Shaping a minibinder against a Bacteroidota antibiotic biosynthesis monooxygenase

The starting design is a 79-residue helical minibinder that lays its second helix across strands and helices of the target, an antibiotic biosynthesis monooxygenase from Bacteroidota. All structures and binding outcomes here are computational predictions, and none has been measured.

Target sequence: MITVKVTYTVQPAFAQQNLENIRRFMKDFREMEGFQYAVYTSADGNTFTHISHHNDAAVQQRVLAVPSFLAFQQQRDASGLTGEPQIEVLHLADAVRPII

Starting design: DKKKKFLKKFKELFKKFKKAVSKALKDSSGSGGESLDEAITYFYKLQWYLRVLLKQDSMSPEEYQELQKEMQKLLLKVQ

Structure prediction before any mutation:
Amino acid sequence: MITVKVTYTVQPAFAQQNLENIRRFMKDFREMEGFQYAVYTSADGNTFTHISHHNDAAVQQRVLAVPSFLAFQQQRDASGLTGEPQIEVLHLADAVRPII
Amino acid sequence: DKKKKFLKKFKELFKKFKKAVSKALKDSSGSGGESLDEAITYFYKLQWYLRVLLKQDSMSPEEYQELQKEMQKLLLKVQ
């Protein structure tokens, strides 16, 4: 299982559009299997954390190639992020129920 | 000037990515290890830099696609 945490902050004026773009790619992600994907926001709504879990590398490559997800990334990056996204690979230590 | 900074940083990260892939391949006893985590981390960072370079017209769409394919191929070798 491959787990990646991505955190980034958007300009406040883009936060609502970013949520809308996320909802669009999440709709397409719901048609796919072999991964789990969750998005969290900070209290002010401007900082986003995406946590993804993939069964294997093939699933990860498919998820990263989804057109609605690519469109989200292009629009987010064009909006003027306050800094480069922070990336961390995580290793599952425990969970109450299966993640996938 | 900012274009030069991003291109320089991309080249530095790409070297680090290839080094992490090479170390992970040598560590092919199947432990996964820190080198695999580094390779995945650099892969995601490089993806962001490629999008910035494309937006800045510092990279053609064709070059972007070729680098994407190369990076994906390298990462799959160690996973």

Along that helix, binder residues Asp37, Ile40, Thr41 and Tyr44 cover the target's Val4, Val6, Ile87, Val89 and His91. Farther on, Trp48, Tyr49, Arg51 and Lys55 meet a more polar stretch between the target's Gln73 and Pro85. The binder's third helix and tail lie by the target's Ala57, Gln60 and Gln61. Each variant is compared with the parent sequence, the best design up to that point. Substitutions are always in the binder, and the residues they contact belong to the target.

The first variant changes Lys55 to Ala, where the lysine rests against Ala78. Predicted binding is improved. Alanine keeps that contact, and the binder's Arg51 now also reaches Gln74. A methyl group seems sufficient here, perhaps because it avoids confining a long, charged chain against a nonpolar spot. This variant becomes the parent sequence.

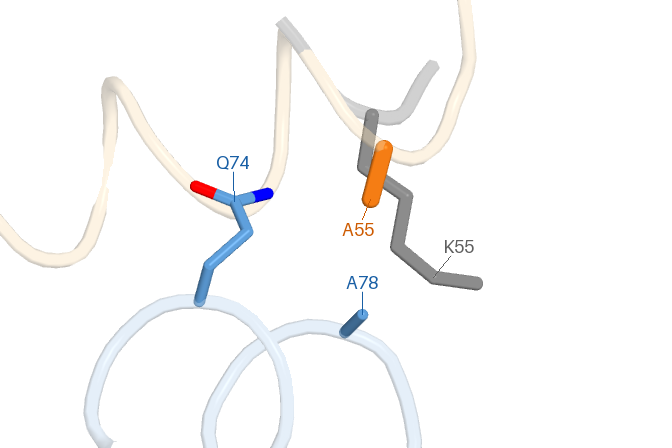
Lys55 to Ala near Gln74 and Ala78, with the old side chain in gray, the new one in orange and target residues in blue. Dashes in these pictures mark polar contacts in a single prediction; the discussion ignores those that don't recur across predictions.

Trp48 to Phe alters a second-helix ring that lies against Asp77, Glu84 and Pro85. Predicted binding is essentially unchanged. Phenylalanine retains these neighbors and adds Leu81, suggesting that a smaller aromatic ring can cover this patch. The parent sequence keeps tryptophan.

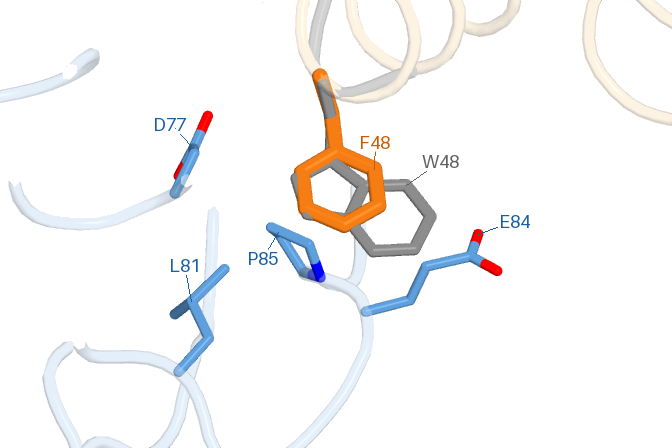
Trp48 to Phe beside Asp77, Leu81, Glu84 and Pro85.

The next variant combines Phe43 to Leu, Tyr44 to Asn and Leu76 to Val. Phe43 touches Leu64, and Leu76 touches Ala57 and Gln61. Tyr44 covers Val4, Val6 and Ile87 while hydrogen bonding to Gln60. The predicted loss is large, and the binder cannot be placed reliably on the target. Every replacement is smaller, so lost nonpolar contact is a plausible cause, but the blame cannot be divided.

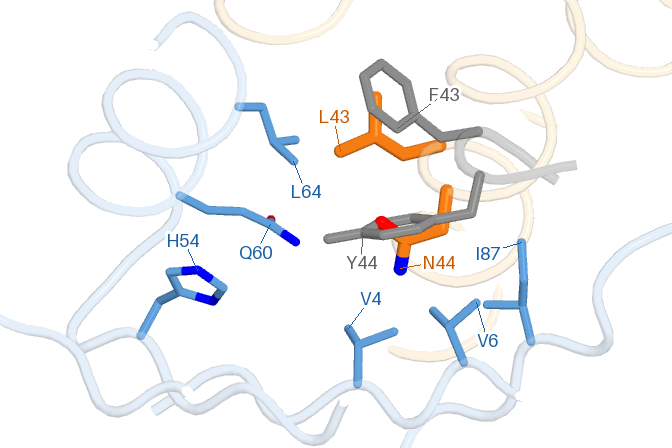
Tyr44 to Asn and Phe43 to Leu, with Val4, Val6, Gln60, Leu64 and Ile87.

Tyr49 to Trp enlarges a second-helix residue that only grazes Glu84. Predicted affinity is lower. Tryptophan makes the same marginal contact, so the contacts offer no explanation for the drop.

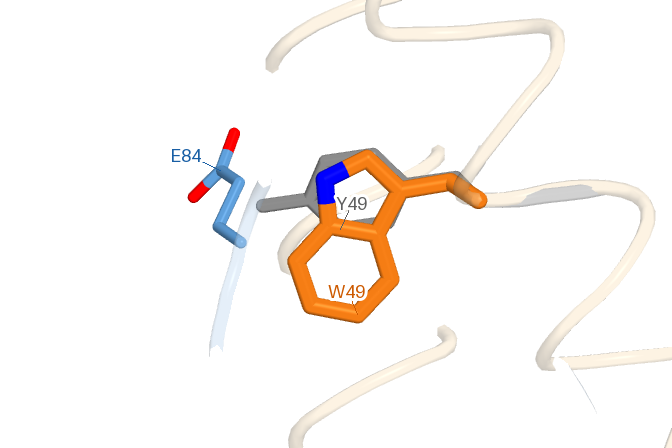
Tyr49 to Trp next to Glu84.

Asp37 sits against Val89 and hydrogen bonds to His91. Changing Asp37 to Gln reduces predicted binding. Glutamine preserves both interactions, although the binder's Arg51 loses Gln74. A short, negatively charged side chain may suit the histidine better than a longer, neutral one.

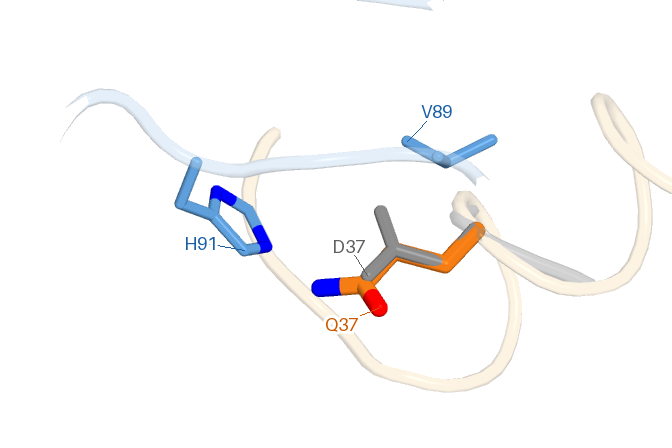
Asp37 to Gln beside Val89 and His91.

Asp37 to Arg reverses the charge at the same site by Val89 and His91. The result is a predicted loss. Arginine still touches Val89 but loses His91 entirely, and the binder's Thr41 comes away from Ile87. A long, positive side chain is probably a poor partner for a histidine that can donate a hydrogen bond to a carboxylate.

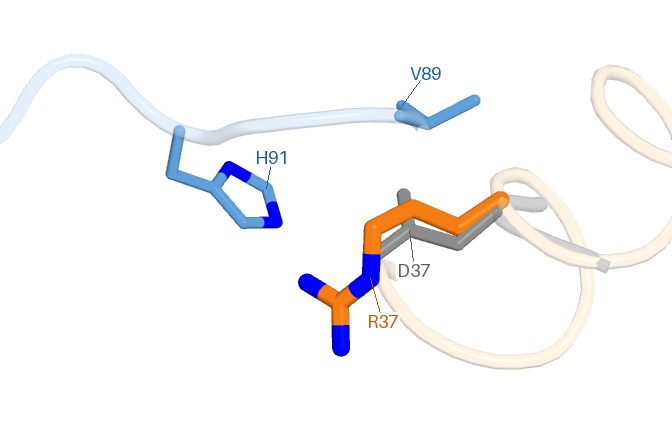
Asp37 to Arg with Val89 and His91.

At the binder's tip, Gln79 touches Ala57 and hydrogen bonds to Gln60. With Gln79 to Arg, predicted affinity is lower. Arginine keeps Ala57 and reaches Ile2 but gives up the hydrogen bond, which the added contact apparently does not repay.

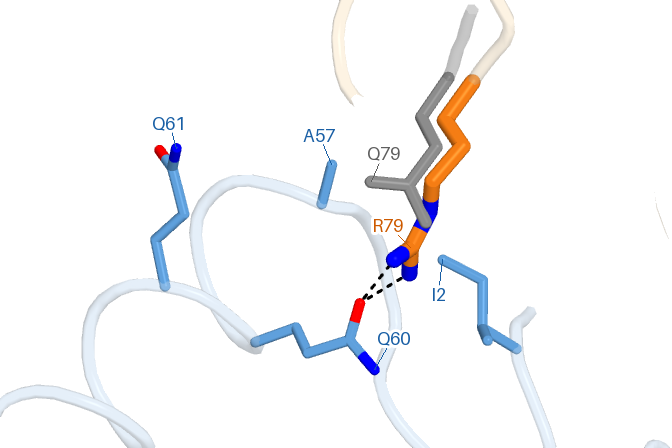
Gln79 to Arg among Ile2, Ala57, Gln60 and Gln61.

Leu76 to His replaces the third-helix residue that leans on Ala57 and Gln61. Predicted binding holds about level. Histidine makes no lasting contact with the target, while the binder's Tyr44 picks up Leu64. The leucine's contacts therefore seem dispensable, though it stays in the parent sequence.

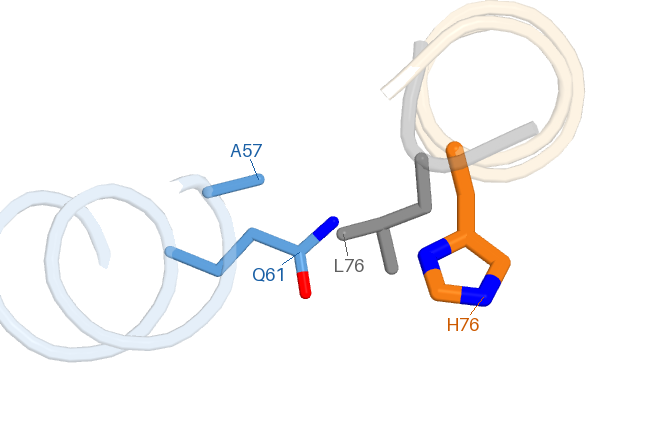
Leu76 to His near Ala57 and Gln61.

Another variant brings together Ile40 to Leu, Thr41 to Val and Gln72 to Thr. The original residues touch Val89, Ile87 and Gln61, respectively. Together the substitutions give a predicted gain. Leu40 spans both Val4 and Val89, and Val41 stays on Ile87 with a methyl in place of threonine's hydroxyl. Thr72 only brushes Gln61, and the binder's Leu76 loses its contacts. A better nonpolar match to the strands is a likely reason, but no single substitution can take the credit. All three enter the parent sequence.

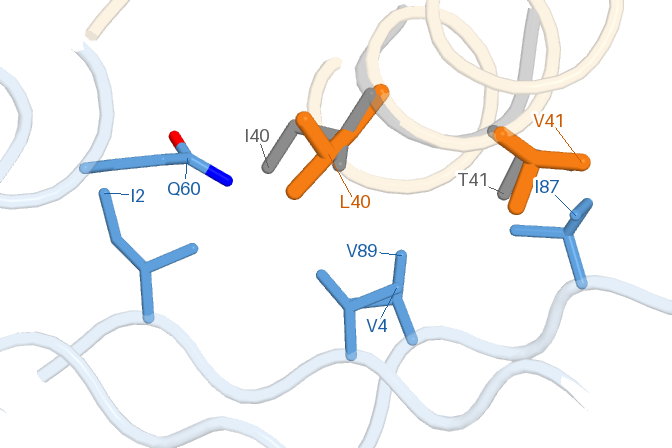
Ile40 to Leu and Thr41 to Val by Val4, Ile87 and Val89.

Asp37 to Thr, Leu40 to Lys and Thr72 to Val come next, altering the partner of His91, the leucine on Val4 and Val89, and a faint contact with Gln61. Predicted binding is greatly reduced, and no dependable bound arrangement emerges. Placing a charge against the valines may be costly, as may removing the aspartate, but these effects are not separated.

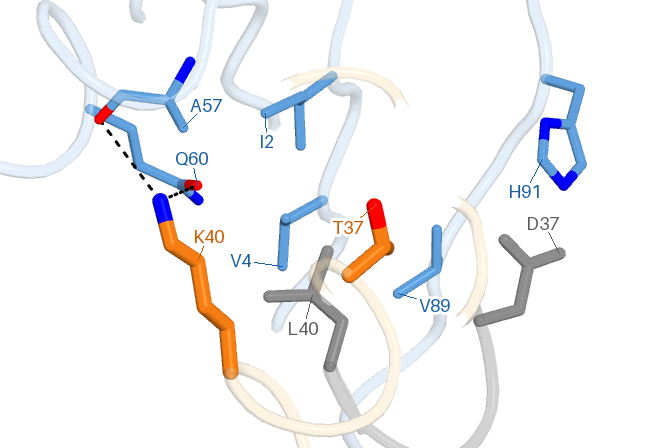
Leu40 to Lys and Asp37 to Thr, with Val4, Val89 and His91.

Leu75 to Phe adds bulk where the third helix just skims Gln61. Predicted affinity falls. The ring makes only glancing contact with Gln60 and Gln61, and the binder's Gln79 loses its hydrogen bond to Gln60. As with arginine at position 79, losing that bond may be the cost.

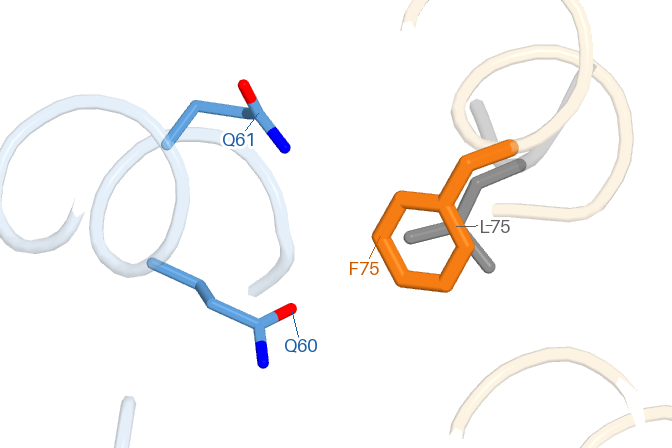
Leu75 to Phe beside Gln60 and Gln61.

Arg51 to His changes a well-connected residue on the second helix. The arginine hydrogen bonds to Gln73, touches Gln74 and forms a salt bridge with Asp77, despite the like charge of the target's Arg76 nearby. Predicted binding is reduced. Histidine still touches Gln73, Gln74 and Asp77 and hydrogen bonds to Asp77, but the salt bridge and the bond to Gln73 are gone. Arginine's reach and charge appear to outweigh any repulsion.

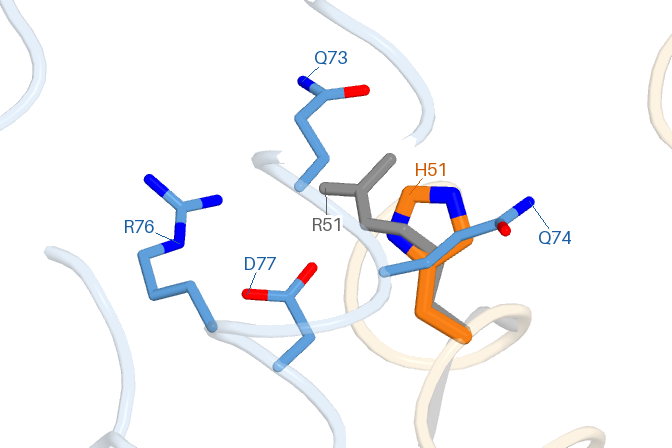
Arg51 to His among Gln73, Gln74, Arg76 and Asp77.

The following variant carries Asp37 to Thr, Tyr44 to Gln and Tyr49 to Arg. These replace the His91 partner, the ring over Val4, Val6 and Ile87, and the residue at the fringe of Glu84. Predicted affinity is much lower, and the binder shifts position. Thr37 moves to Ile2 and Gln60, Gln44 touches Leu64 and Ile87, and the binder's Leu40 leaves the valines. Arg49 gains a salt bridge with Glu84, but that seemingly cannot offset the disrupted contacts on the strands.

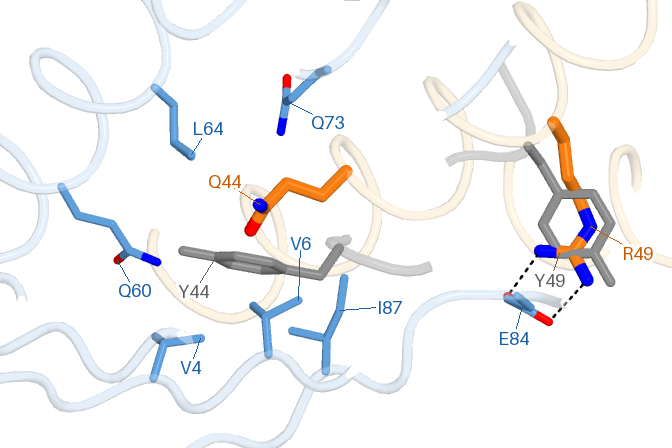
Tyr44 to Gln and Tyr49 to Arg, with Val4, Val6, Leu64, Glu84 and Ile87.

Tyr49 to Asn shrinks the side chain that grazes Glu84. Predicted binding is about the same. Asparagine has no persistent target contact, while the binder's Lys9 forms a salt bridge with Glu84. The tyrosine seems to contribute little directly, even though tryptophan there brought a predicted loss. The parent sequence stands.

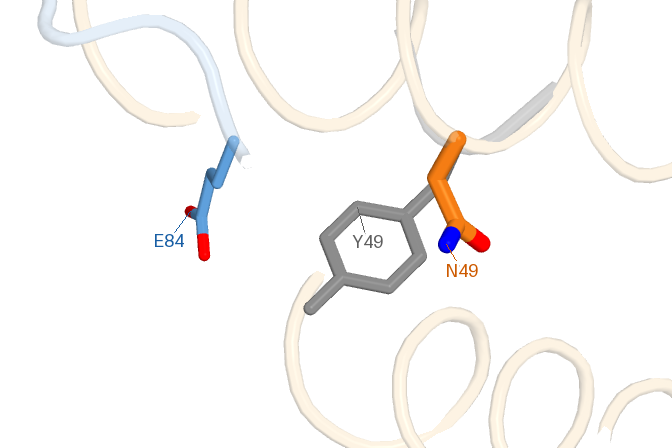
Tyr49 to Asn near Glu84.

Leu40 to Lys, Ala55 to Leu and Gln79 to Tyr together change the contacts with Val4 and Val89, with Ala78, and with Ala57 and Gln60. A large predicted loss follows. Leu55 adds Asp77, and Tyr79 adds Ile2 while keeping the Gln60 hydrogen bond. Lys40, however, loses Val4, and the binder's Val41 and Tyr44 lose Ile87 and Val6, respectively. Both variants with Lys40 fare badly, which casts suspicion on a charge there without isolating it.

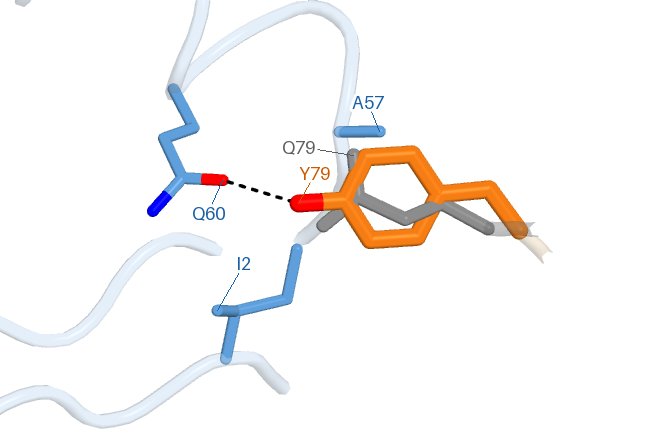
Gln79 to Tyr beside Ile2, Ala57 and Gln60.

Asp37 to Phe puts a ring where the carboxylate meets Val89 and His91. Predicted binding is reduced. Phenylalanine touches both and adds Leu90, but the hydrogen bond disappears, and the binder's Leu40, Val41 and Tyr44 each give up a strand contact. The bulk may unseat this end of the helix.

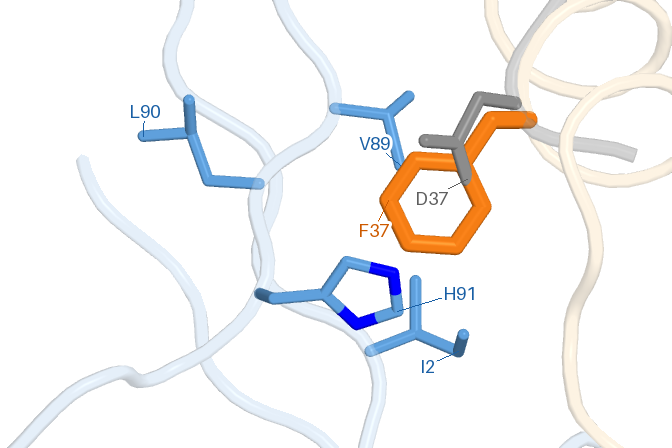
Asp37 to Phe with Val89, Leu90 and His91.

A further variant combines Asp37 to Asn, Trp48 to Tyr and Val52 to Leu. Asp37 bonds to His91, Trp48 now covers Asp77, Leu81, Glu84 and Pro85, and Val52 lies at the edge of Asp77. Predicted affinity is lower. Each replacement keeps its predecessor's contacts, though the binder's Arg51 sits less closely against Asp77 and Ala55 leaves Ala78. Losing the charge at position 37 would fit the earlier results, but the other substitutions may contribute.

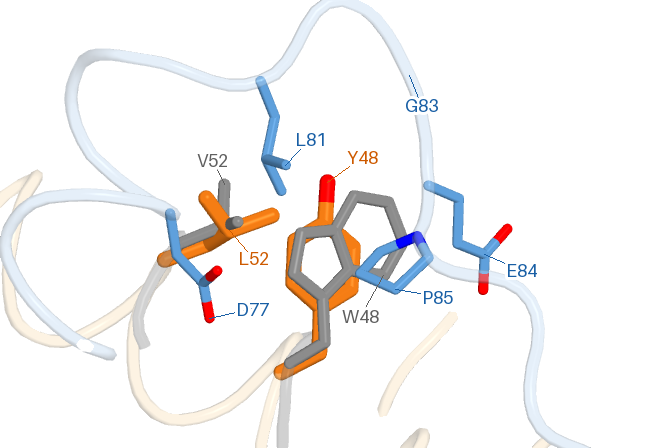
Trp48 to Tyr and Val52 to Leu, with Asp77, Leu81, Glu84 and Pro85.

Tyr49 to Arg, Arg51 to Tyr and Tyr64 to His alter the light contact with Glu84, the network around Gln73 and Asp77, and a third-helix residue with no steady target partner. Predicted binding drops sharply. Arg49 again pairs with Glu84 and His64 stays clear of the target, while Tyr51 touches Gln73 and Gln74 without the hydrogen bond or salt bridge. Given the His51 result, removing Arg51 probably explains part of the loss.

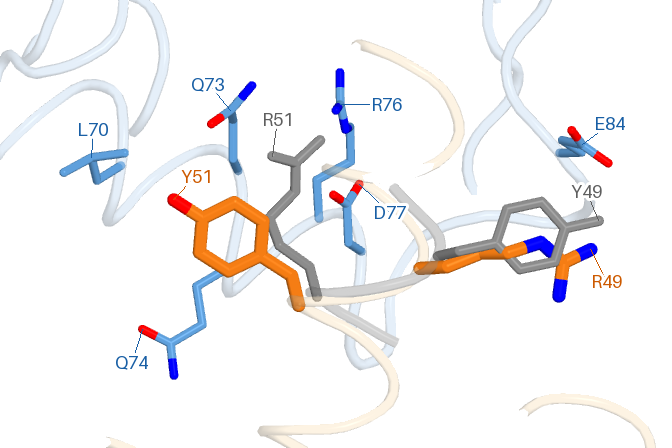
Arg51 to Tyr and Tyr49 to Arg, with Gln73, Gln74, Asp77 and Glu84.

Tyr44 to Asn, made on its own, removes the ring that covers Val4, Val6 and Ile87 and hydrogen bonds to Gln60. The predicted loss is large. Asparagine retains only Ile87, and is probably too short and polar to cover the valines or reach Gln60. This substitution alone could account for much of the loss in the earlier combination containing it.

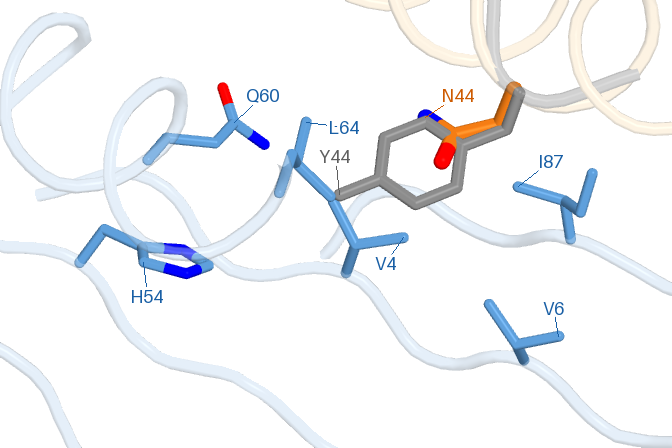
Tyr44 to Asn among Val4, Val6, Gln60 and Ile87.

The best design overall carries Lys55 to Ala, Ile40 to Leu, Thr41 to Val and Gln72 to Thr. Its predicted binding is greatly improved over the start, and its interface is modelled with confidence.

Final design: DKKKKFLKKFKELFKKFKKAVSKALKDSSGSGGESLDEALVYFYKLQWYLRVLLAQDSMSPEEYQELQKEMTKLLLKVQ

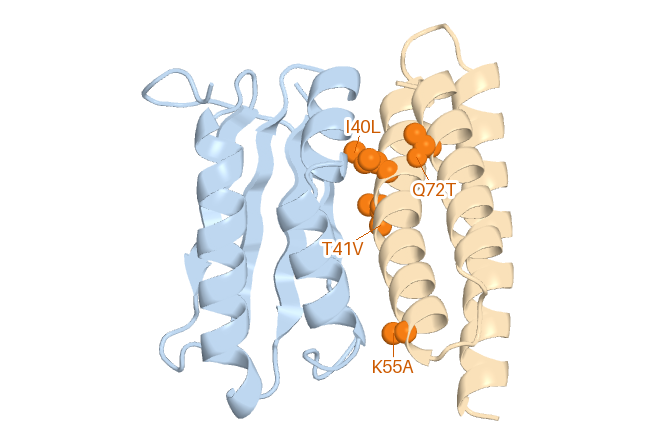
The final complex, with the target in pale blue, the binder in pale orange and side chains that differ from the start as orange spheres.

For this target, the predictions favor a helix that covers the nonpolar strand residues and makes specific polar contacts around them. The binder's Tyr44 is central, laying its ring on Val4, Val6 and Ile87 and hydrogen bonding to Gln60. Aliphatic side chains at binder positions 40 and 41 suit Val4, Val89 and Ile87, though their benefit appears only in combination. Aspartate is favored at 37 for His91, arginine at 51 for Gln73 and Asp77, tryptophan or phenylalanine at 48, small alanine at 55, and glutamine at 79 for its bond to Gln60.

The predictions argue against a small polar residue at 44, replacing Asp37 or Arg51, larger rings at 49 or 75, and probably a charge at 40. The direct contacts of binder positions 49 and 76 seem to matter little, and new contacts at the margins do not appear to repay lost ones at the center.